# Side-chain replacements in an antibody Fv directed at a DUF4183 protein

The target was a DUF4183 domain-containing protein from Bacillales. Its site comprised loop residues and parts of the neighbouring strands, and the binder was an antibody Fv with heavy and light variable domains.

Target sequence: MINTPKRLYVNLPGTTITTAYTVPALTTTIVKNIHIANNTSVVSTVTIHLVPFGQTAANSNKIIASYPVKPNDSISVDLSSVLHSGDTIQVSQGTASAISVYISGVECV

Starting design: VH: QVQLQESGPGLVKPSQTLSLTCSFSGFSLSSKEYAVGWIRQPSGKGLEWLAYITYNDKKIYNPSLKSRLTISKDTSKNQVSLKITSVTAADTAVYFCARVFFSIIDYWGQGTLVTVSS VL: DIQMTQSTSSLSASVGDRVTITCRASQRISRFLAWYQQKPGKAVKLLIYYASNLQSGVPSRFSGSGSGTDYTLTISSLQQEDFATYFCQQFYNYPWTFGQGTKLEIK

Structure prediction before any mutation:
């Protein structure tokens, strides 16, 4: 078994659901941390789903639900969430180009 | 359209190395969604998984056979190869190449018969 | 290793019948189960993945169900082309293992 620490996603998510990360073939991913920053002077929200393979983003797989991030502020969320091959992390934000998201984890093969 | 085709020697003598090649089309092992590997079926018997190789060269072997198996790939040629050392009559089987989409075996080749006989 | 048992090795049925094929795992496999169809001289074909998800291009008369250790494949109205051998497979742990198969013969 090889455990590889990995940057899973670094970007500004769209205002509609965007796939941030897809677990590769024959891999298990442990999501460890999500850092979220608001780069603007207005409040914006962030939404994050952990979507099982074959499903779509829905309330049943939402782990951060339209959470308000204060202007020029950030939050950090520690996790130990297990994702199987083909599962996705999907993200959106309430305000275009406001929120940056940095996701860290471990790919286990 | 996804296709996989096995090629092999047909007949191999005991104690020799069995070499198989899978040529595939309709996808690439440069994509993280895919892996390719090998499954065998002795005559009138069940299926036995052998090995898979991923886009980033991770190799996964059946533990009962691991010491005798070597899987490799050539991504630019869309080929995956399997070697089985020190073969015996127990290695006589139809050998299938198969694609894995994430963790699901979704396409199989037609199989190639390999007979181990003196 | 996880053993996959298909208790019925051969099954006879007529066109139009509802057919159920069963598969039991030696431990819980959390629906990490697939069903395959094998016909002589043809490539093996995936029917069902994750216990109940129908593979694209597979007729809707095929369905899968089950949880824990007990899983079933159902053909709701048997057709002439469904004459084949059917295998279950677990992909919960390595090594991946298959049931021994159930041969479906059409009367």

All structures and outcomes reported here were predicted by a model, and none was measured in an experiment. Residues are numbered sequentially along each chain, without an antibody numbering scheme.

In the starting complex, side chains from both antibody chains gathered around target Leu26. Target Phe53 lay against heavy Phe101 and Phe102 and light Tyr49 and Tyr50, while light Phe32 met target His84. A script chose the replacements, and each was made on, and compared with, the best design so far, termed the incumbent.

## 1. Isoleucine in place of heavy Thr54

The first trial put isoleucine in place of heavy Thr54, a CDR-H2 residue that rested against target Leu26. Predicted binding was improved, and the variant became the incumbent. Isoleucine kept the Leu26 contact, and nearby heavy Lys58 gained a hydrogen bond to target Thr4. A side chain branched like threonine but wholly nonpolar probably made a better neighbour for the leucine.

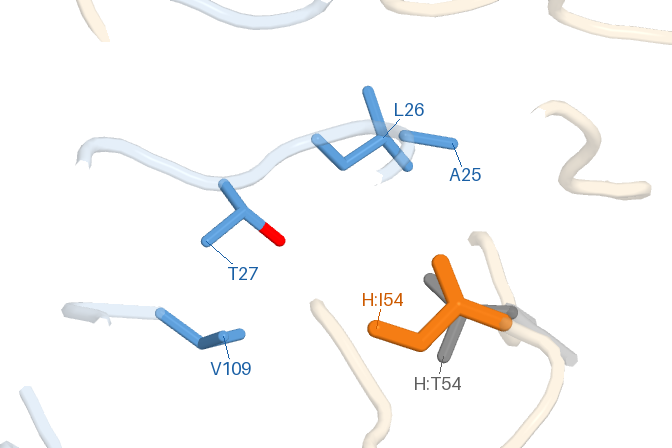
Isoleucine (orange) in place of heavy Thr54 (gray), with target Ala25, Leu26, Thr27 and Val109 in blue. Each close-up shows one of several predicted models, with close polar atoms joined by dashes; the text goes by what most predictions agree on, which may be fewer bonds.

## 2. Tyrosine in place of heavy Phe102

Heavy Phe102, in CDR-H3, touched target Thr22, Val23, Pro24, Phe53, Ser85 and Gly86, and its backbone was hydrogen-bonded to that of target Leu26. With tyrosine in its place, predicted binding was essentially unchanged, and the incumbent was kept. Tyrosine reproduced all these contacts, suggesting that the shared ring did the work and the hydroxyl added little.

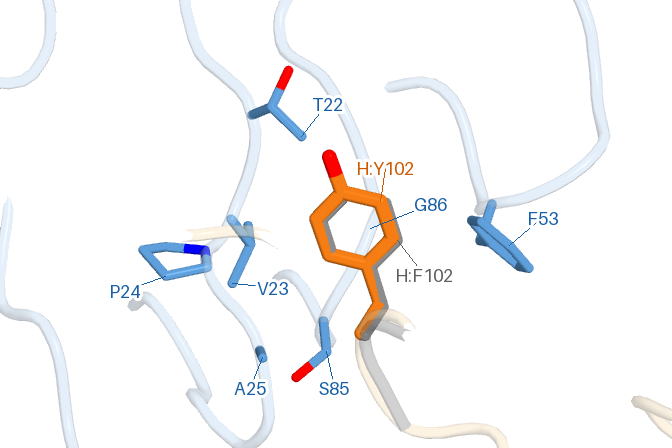
Tyrosine in place of heavy Phe102, among target Thr22 to Ala25, Phe53, Ser85 and Gly86.

## 3. Serine in place of heavy Phe102

Serine was tried in place of heavy Phe102, whose ring lay between target Thr22 to Pro24 and target Phe53, Ser85 and Gly86. The variant scored far below the incumbent and was discarded. The model could not place it reliably on the target, so no new contacts could be assigned. A small polar side chain presumably left the ring's space unfilled.

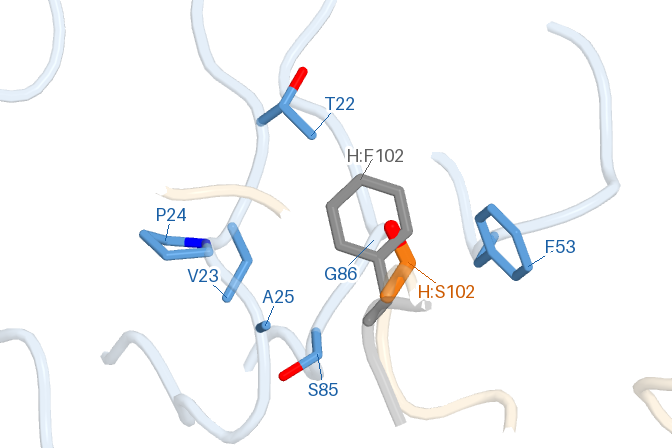
Serine in place of heavy Phe102, with target Thr22 to Ala25, Phe53, Ser85 and Gly86.

## 4. Lysine in place of heavy Glu33

Lysine in place of heavy Glu33 reversed the charge of a CDR-H1 residue that only grazed target Ala25. Computed binding stayed about level, and glutamate was retained. Lysine was just as marginal to Ala25, although heavy Lys58 picked up a contact with target Ile2. The position seemed too peripheral for its charge to matter.

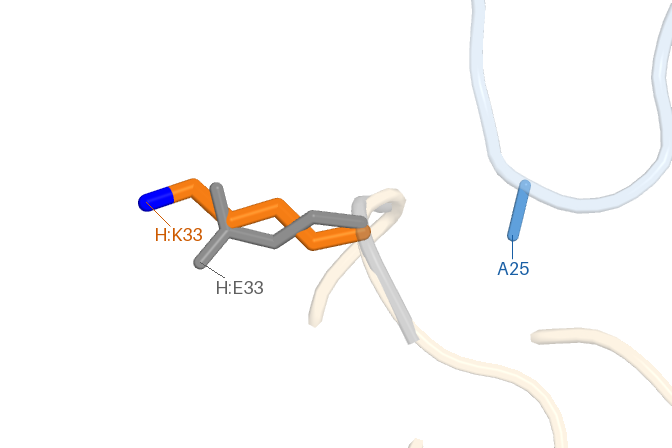
Lysine in place of heavy Glu33, beside target Ala25.

## 5. Histidine in place of heavy Phe102

This trial put histidine in place of heavy Phe102, which bridged target Thr22 to Pro24 and the surface around target Phe53. Predicted binding was greatly reduced, and the incumbent stood. Histidine kept the backbone bond to target Leu26 and the contacts with Phe53, Ser85 and Gly86, but lost those with Thr22, Val23 and Pro24. New hydrogen bonds joined it to the Gly86 backbone and joined heavy Ser103 to target Ser85. These apparently could not make up for the packing of a larger, less polar ring.

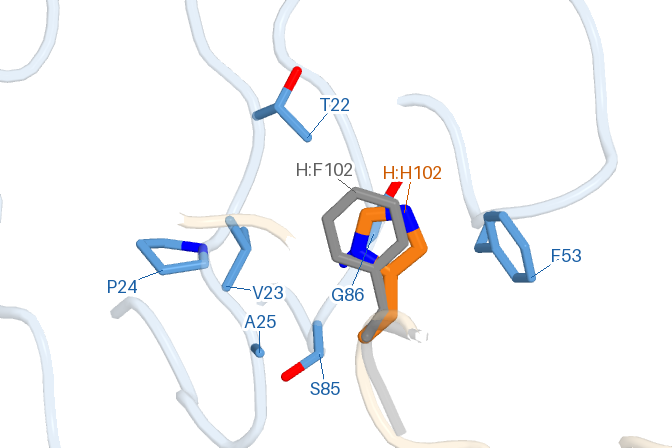
Histidine in place of heavy Phe102, with target Thr22 to Ala25, Phe53, Ser85 and Gly86.

## 6. Tryptophan in place of heavy Ile54

Tryptophan was introduced in place of heavy Ile54, the neighbour of target Leu26 adopted in the first trial. Computed binding went down sharply, so isoleucine stayed. Tryptophan touched target Leu26 and Val109, but heavy Lys58 lost its hydrogen bond to target Thr4, and heavy Ile60 lost contact with Val109. The bulky indole probably displaced its neighbours, implying that size mattered here as well as hydrophobicity.

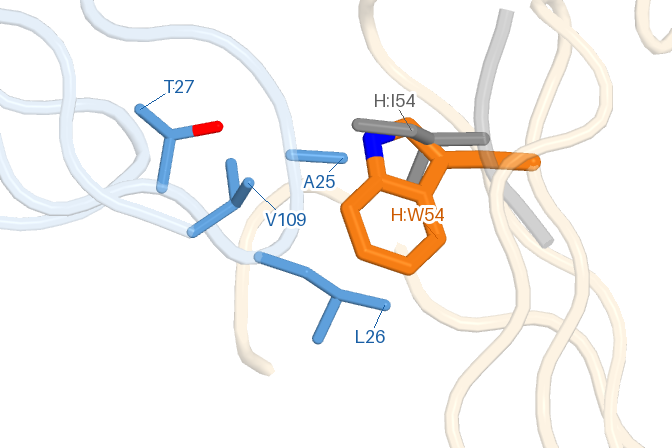
Tryptophan in place of heavy Ile54, near target Ala25, Leu26, Thr27 and Val109.

## 7. Methionine in place of heavy Tyr52

Heavy Tyr52, also in CDR-H2, lay against target Leu26. With methionine in its place, the design was more likely to bind, by the model, and it became the incumbent. Methionine touched the same leucine, so the contacts alone did not explain the gain. A flexible nonpolar chain may have fitted around Leu26 more comfortably than a rigid ring.

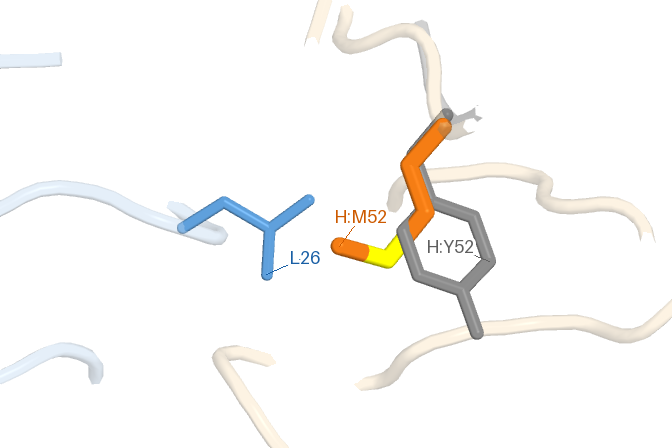
Methionine in place of heavy Tyr52, beside target Leu26.

## 8. Tyrosine in place of heavy Val100

Tyrosine in place of heavy Val100 enlarged a CDR-H3 side chain that also bordered target Leu26. The variant scored about level with the incumbent and was not adopted. Tyrosine maintained the leucine contact, while heavy Lys32 ceased to rest on target Pro24. There appeared to be room for the ring, but it reached no new partner.

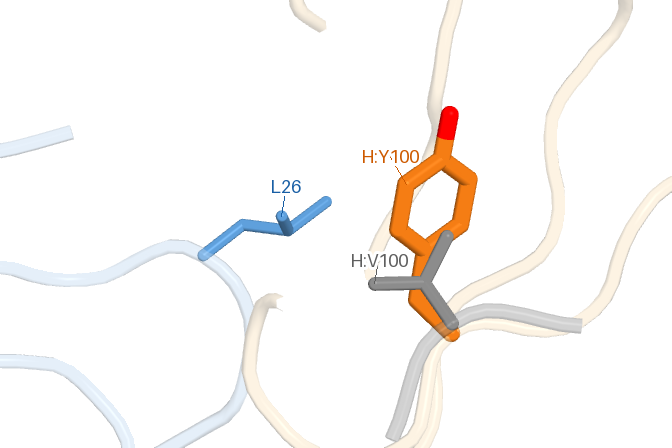
Tyrosine in place of heavy Val100, beside target Leu26.

## 9. Asparagine in place of heavy Phe102

Asparagine was put in place of heavy Phe102, removing the ring that met target Thr22 to Pro24, Phe53, Ser85 and Gly86. By the model, this variant was far less likely to bind, and it was set aside. As with serine, no dependable arrangement of the complex emerged. The short, polar amide was probably a poor substitute for a broad nonpolar surface.

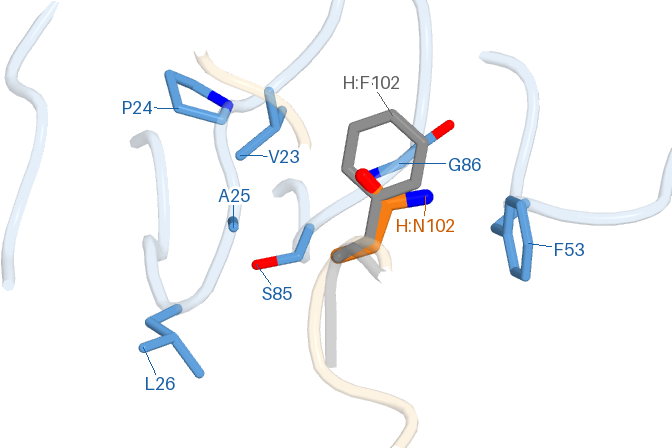
Asparagine in place of heavy Phe102, with target Val23 to Leu26, Phe53, Ser85 and Gly86.

## 10. Proline in place of heavy Ser103

Heavy Ser103, in CDR-H3, made only glancing contact with target Leu26 and Ser85. Proline in its place greatly reduced predicted binding, and serine was kept. The variant's position on the target was too uncertain for contacts to be read. Proline restricts the backbone and lacks an amide hydrogen, so it may have distorted the loop that presented heavy Phe102.

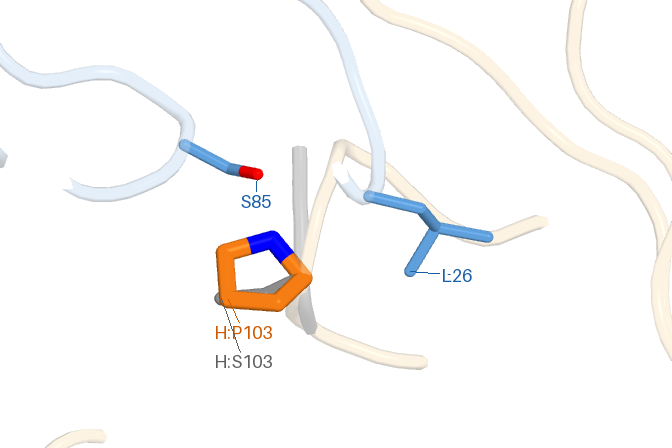
Proline in place of heavy Ser103, with the variant laid onto the earlier design's pose beside target Leu26 and Ser85.

## 11. Tryptophan in place of heavy Val100

Tryptophan was tested in place of heavy Val100, which adjoined target Leu26. Computed binding went down, and the incumbent remained. Tryptophan still touched Leu26, and the contacts offered no clear cause. Since tyrosine had been tolerated, the larger indole may have exceeded the available space.

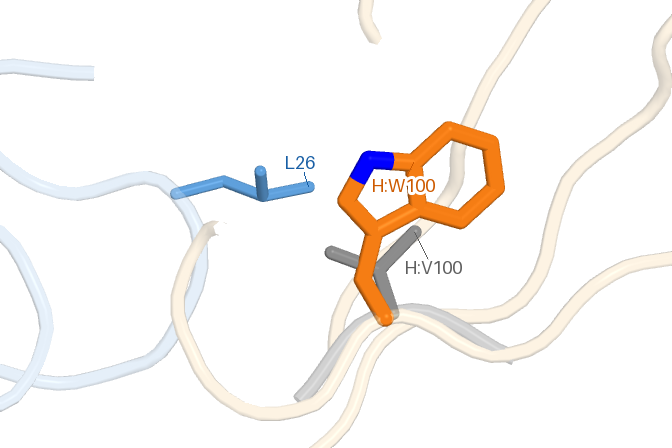
Tryptophan in place of heavy Val100, beside target Leu26.

## 12. Methionine in place of heavy Phe102

Methionine in place of heavy Phe102 substituted a flexible nonpolar chain for the ring spanning target Thr22 to Pro24, Phe53, Ser85 and Gly86. The design scored far below the incumbent and was dropped. Methionine preserved the backbone bond to target Leu26 and still met Phe53, Ser85 and Gly86, but like histidine it lost Thr22 to Pro24. Hydrophobicity alone seemed insufficient without the breadth of the ring.

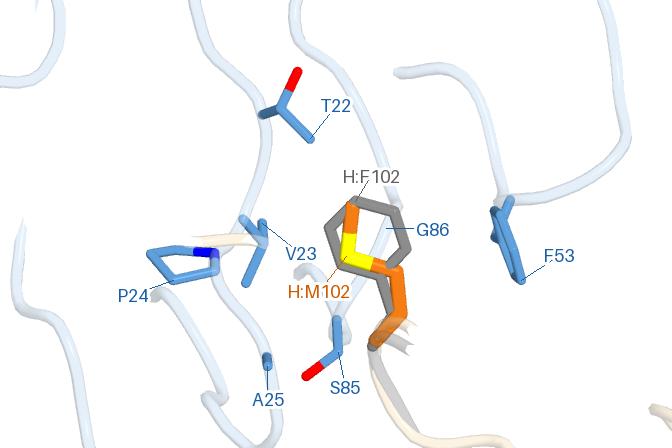
Methionine in place of heavy Phe102, among target Thr22 to Ala25, Phe53, Ser85 and Gly86.

## 13. Arginine in place of light Tyr94

Arginine was tried in place of light Tyr94, a CDR-L3 residue that scarcely reached target Leu26. Computed binding went up, and the replacement was carried forward in a new incumbent. Arginine formed a hydrogen bond to the Leu26 backbone. Its length and donor groups probably allowed it to engage a polar part of the target loop that tyrosine had left unused.

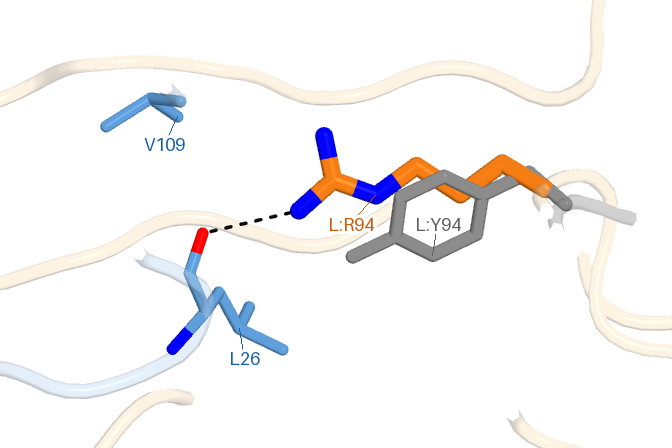
Arginine in place of light Tyr94, near target Leu26 and Val109.

## 14. Leucine in place of heavy Ile104

Heavy Ile104, in CDR-H3, leaned on target Phe53. Leucine in its place left predicted binding about the same, and isoleucine was retained. Leucine met the same ring, suggesting that this contact was indifferent to where the aliphatic side chain branched.

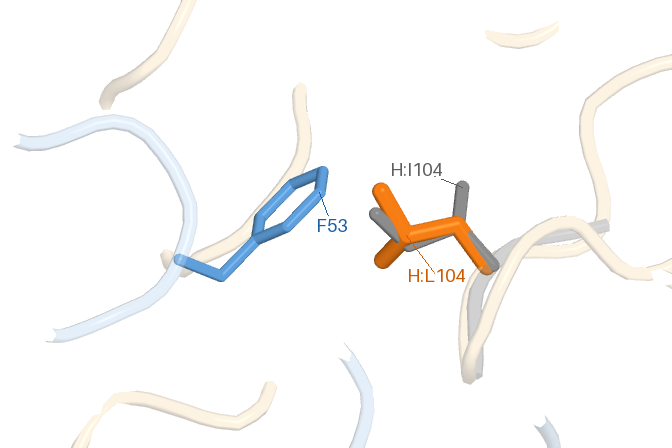
Leucine in place of heavy Ile104, beside target Phe53.

## 15. Histidine in place of heavy Phe102

Histidine was again put in place of heavy Phe102, now in an incumbent carrying heavy Met52 and light Arg94. The phenyl ring still touched target Thr22 to Pro24, Phe53, Ser85 and Gly86. Predicted binding was reduced, and phenylalanine stayed. Histidine held the backbone bond to target Leu26 and the contacts with Phe53, Ser85 and Gly86, but again lost Thr22 to Pro24, which probably accounted for the decline. The penalty was milder than in trial 5, perhaps because the intervening replacements supported the interface elsewhere.

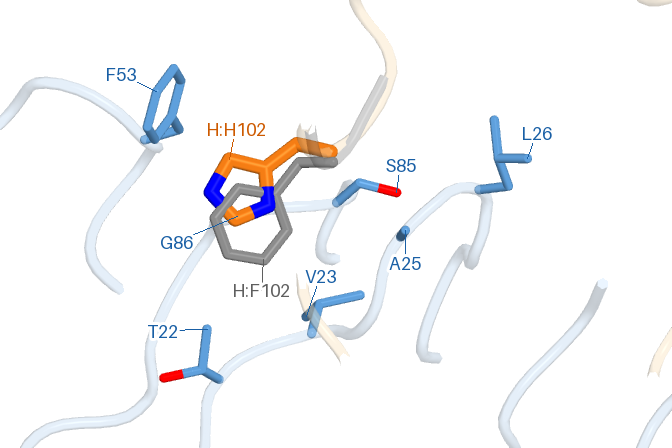
Histidine in place of heavy Phe102, with target Thr22, Val23, Ala25, Leu26, Phe53, Ser85 and Gly86.

## 16. Aspartate in place of heavy Tyr55

Aspartate was introduced in place of heavy Tyr55, a CDR-H2 residue that brushed target Lys6, Pro24 and Glu107. By the model, the variant was about as likely to bind as the incumbent, which was kept. Aspartate made no persistent contact with the target, so the tyrosine's faint contacts had probably contributed little.

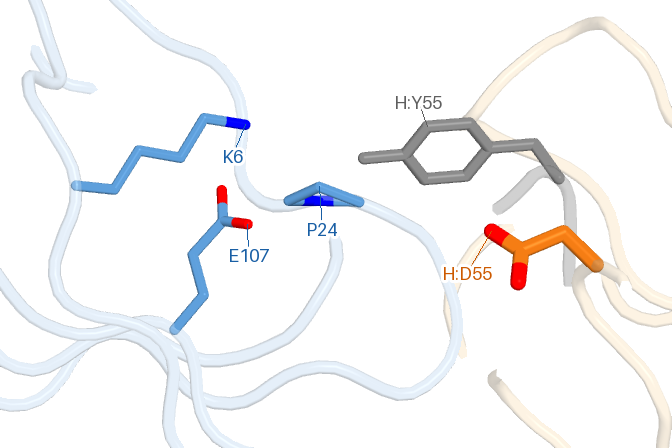
Aspartate in place of heavy Tyr55, with target Lys6, Pro24 and Glu107.

## The final design and the target's preferences

The best design overall came from trial 13 and scored far above the starting design. It carried isoleucine in place of heavy Thr54, methionine in place of heavy Tyr52 and arginine in place of light Tyr94, and its interface was predicted with confidence.

Final design: VH: QVQLQESGPGLVKPSQTLSLTCSFSGFSLSSKEYAVGWIRQPSGKGLEWLAMIIYNDKKIYNPSLKSRLTISKDTSKNQVSLKITSVTAADTAVYFCARVFFSIIDYWGQGTLVTVSS VL: DIQMTQSTSSLSASVGDRVTITCRASQRISRFLAWYQQKPGKAVKLLIYYASNLQSGVPSRFSGSGSGTDYTLTISSLQQEDFATYFCQQFYNRPWTFGQGTKLEIK

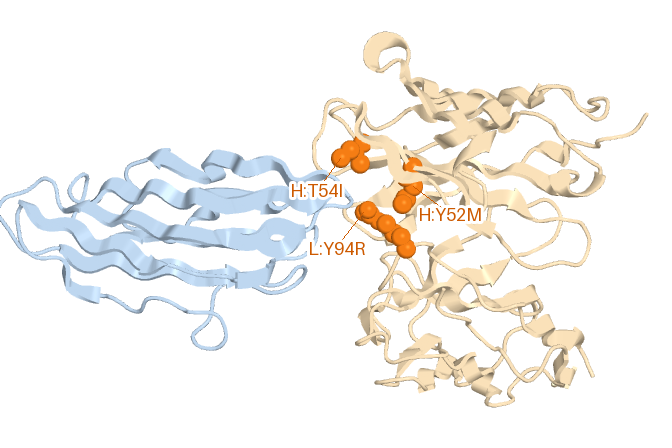
The whole final complex, with the target in pale blue, the binder in pale orange and the side chains that differ from the start as orange spheres.

The predictions favored a binder that enclosed target Leu26 in nonpolar side chains while hydrogen-bonding to the backbone of its loop. Heavy Ala35, Met52, Ile54, Ile60 and Val100 and light Trp96 formed the enclosure, with medium-sized hydrophobic residues preferred at heavy positions 52 and 54. Heavy Phe102 and light Arg94 bonded to the Leu26 backbone, and heavy Lys32 to that of target Ala25. Alongside, heavy Ile54, Lys58 and Ile60 covered target Val109, and Lys58 bonded to target Thr4.

Target Phe53 was the centre of another cluster, made of heavy Phe101, Phe102 and Ile104 and light Tyr49 and Tyr50. Heavy position 102 linked the two regions, and there the predictions favored a six-membered aromatic ring, phenylalanine or tyrosine, able to reach target Thr22 to Pro24. The replacements tried at heavy positions 33, 55 and 104 made little difference. The changes to avoid, by the model, were smaller or non-aromatic side chains at heavy position 102, proline at heavy position 103, and tryptophan at heavy position 54 or, less severely, 100.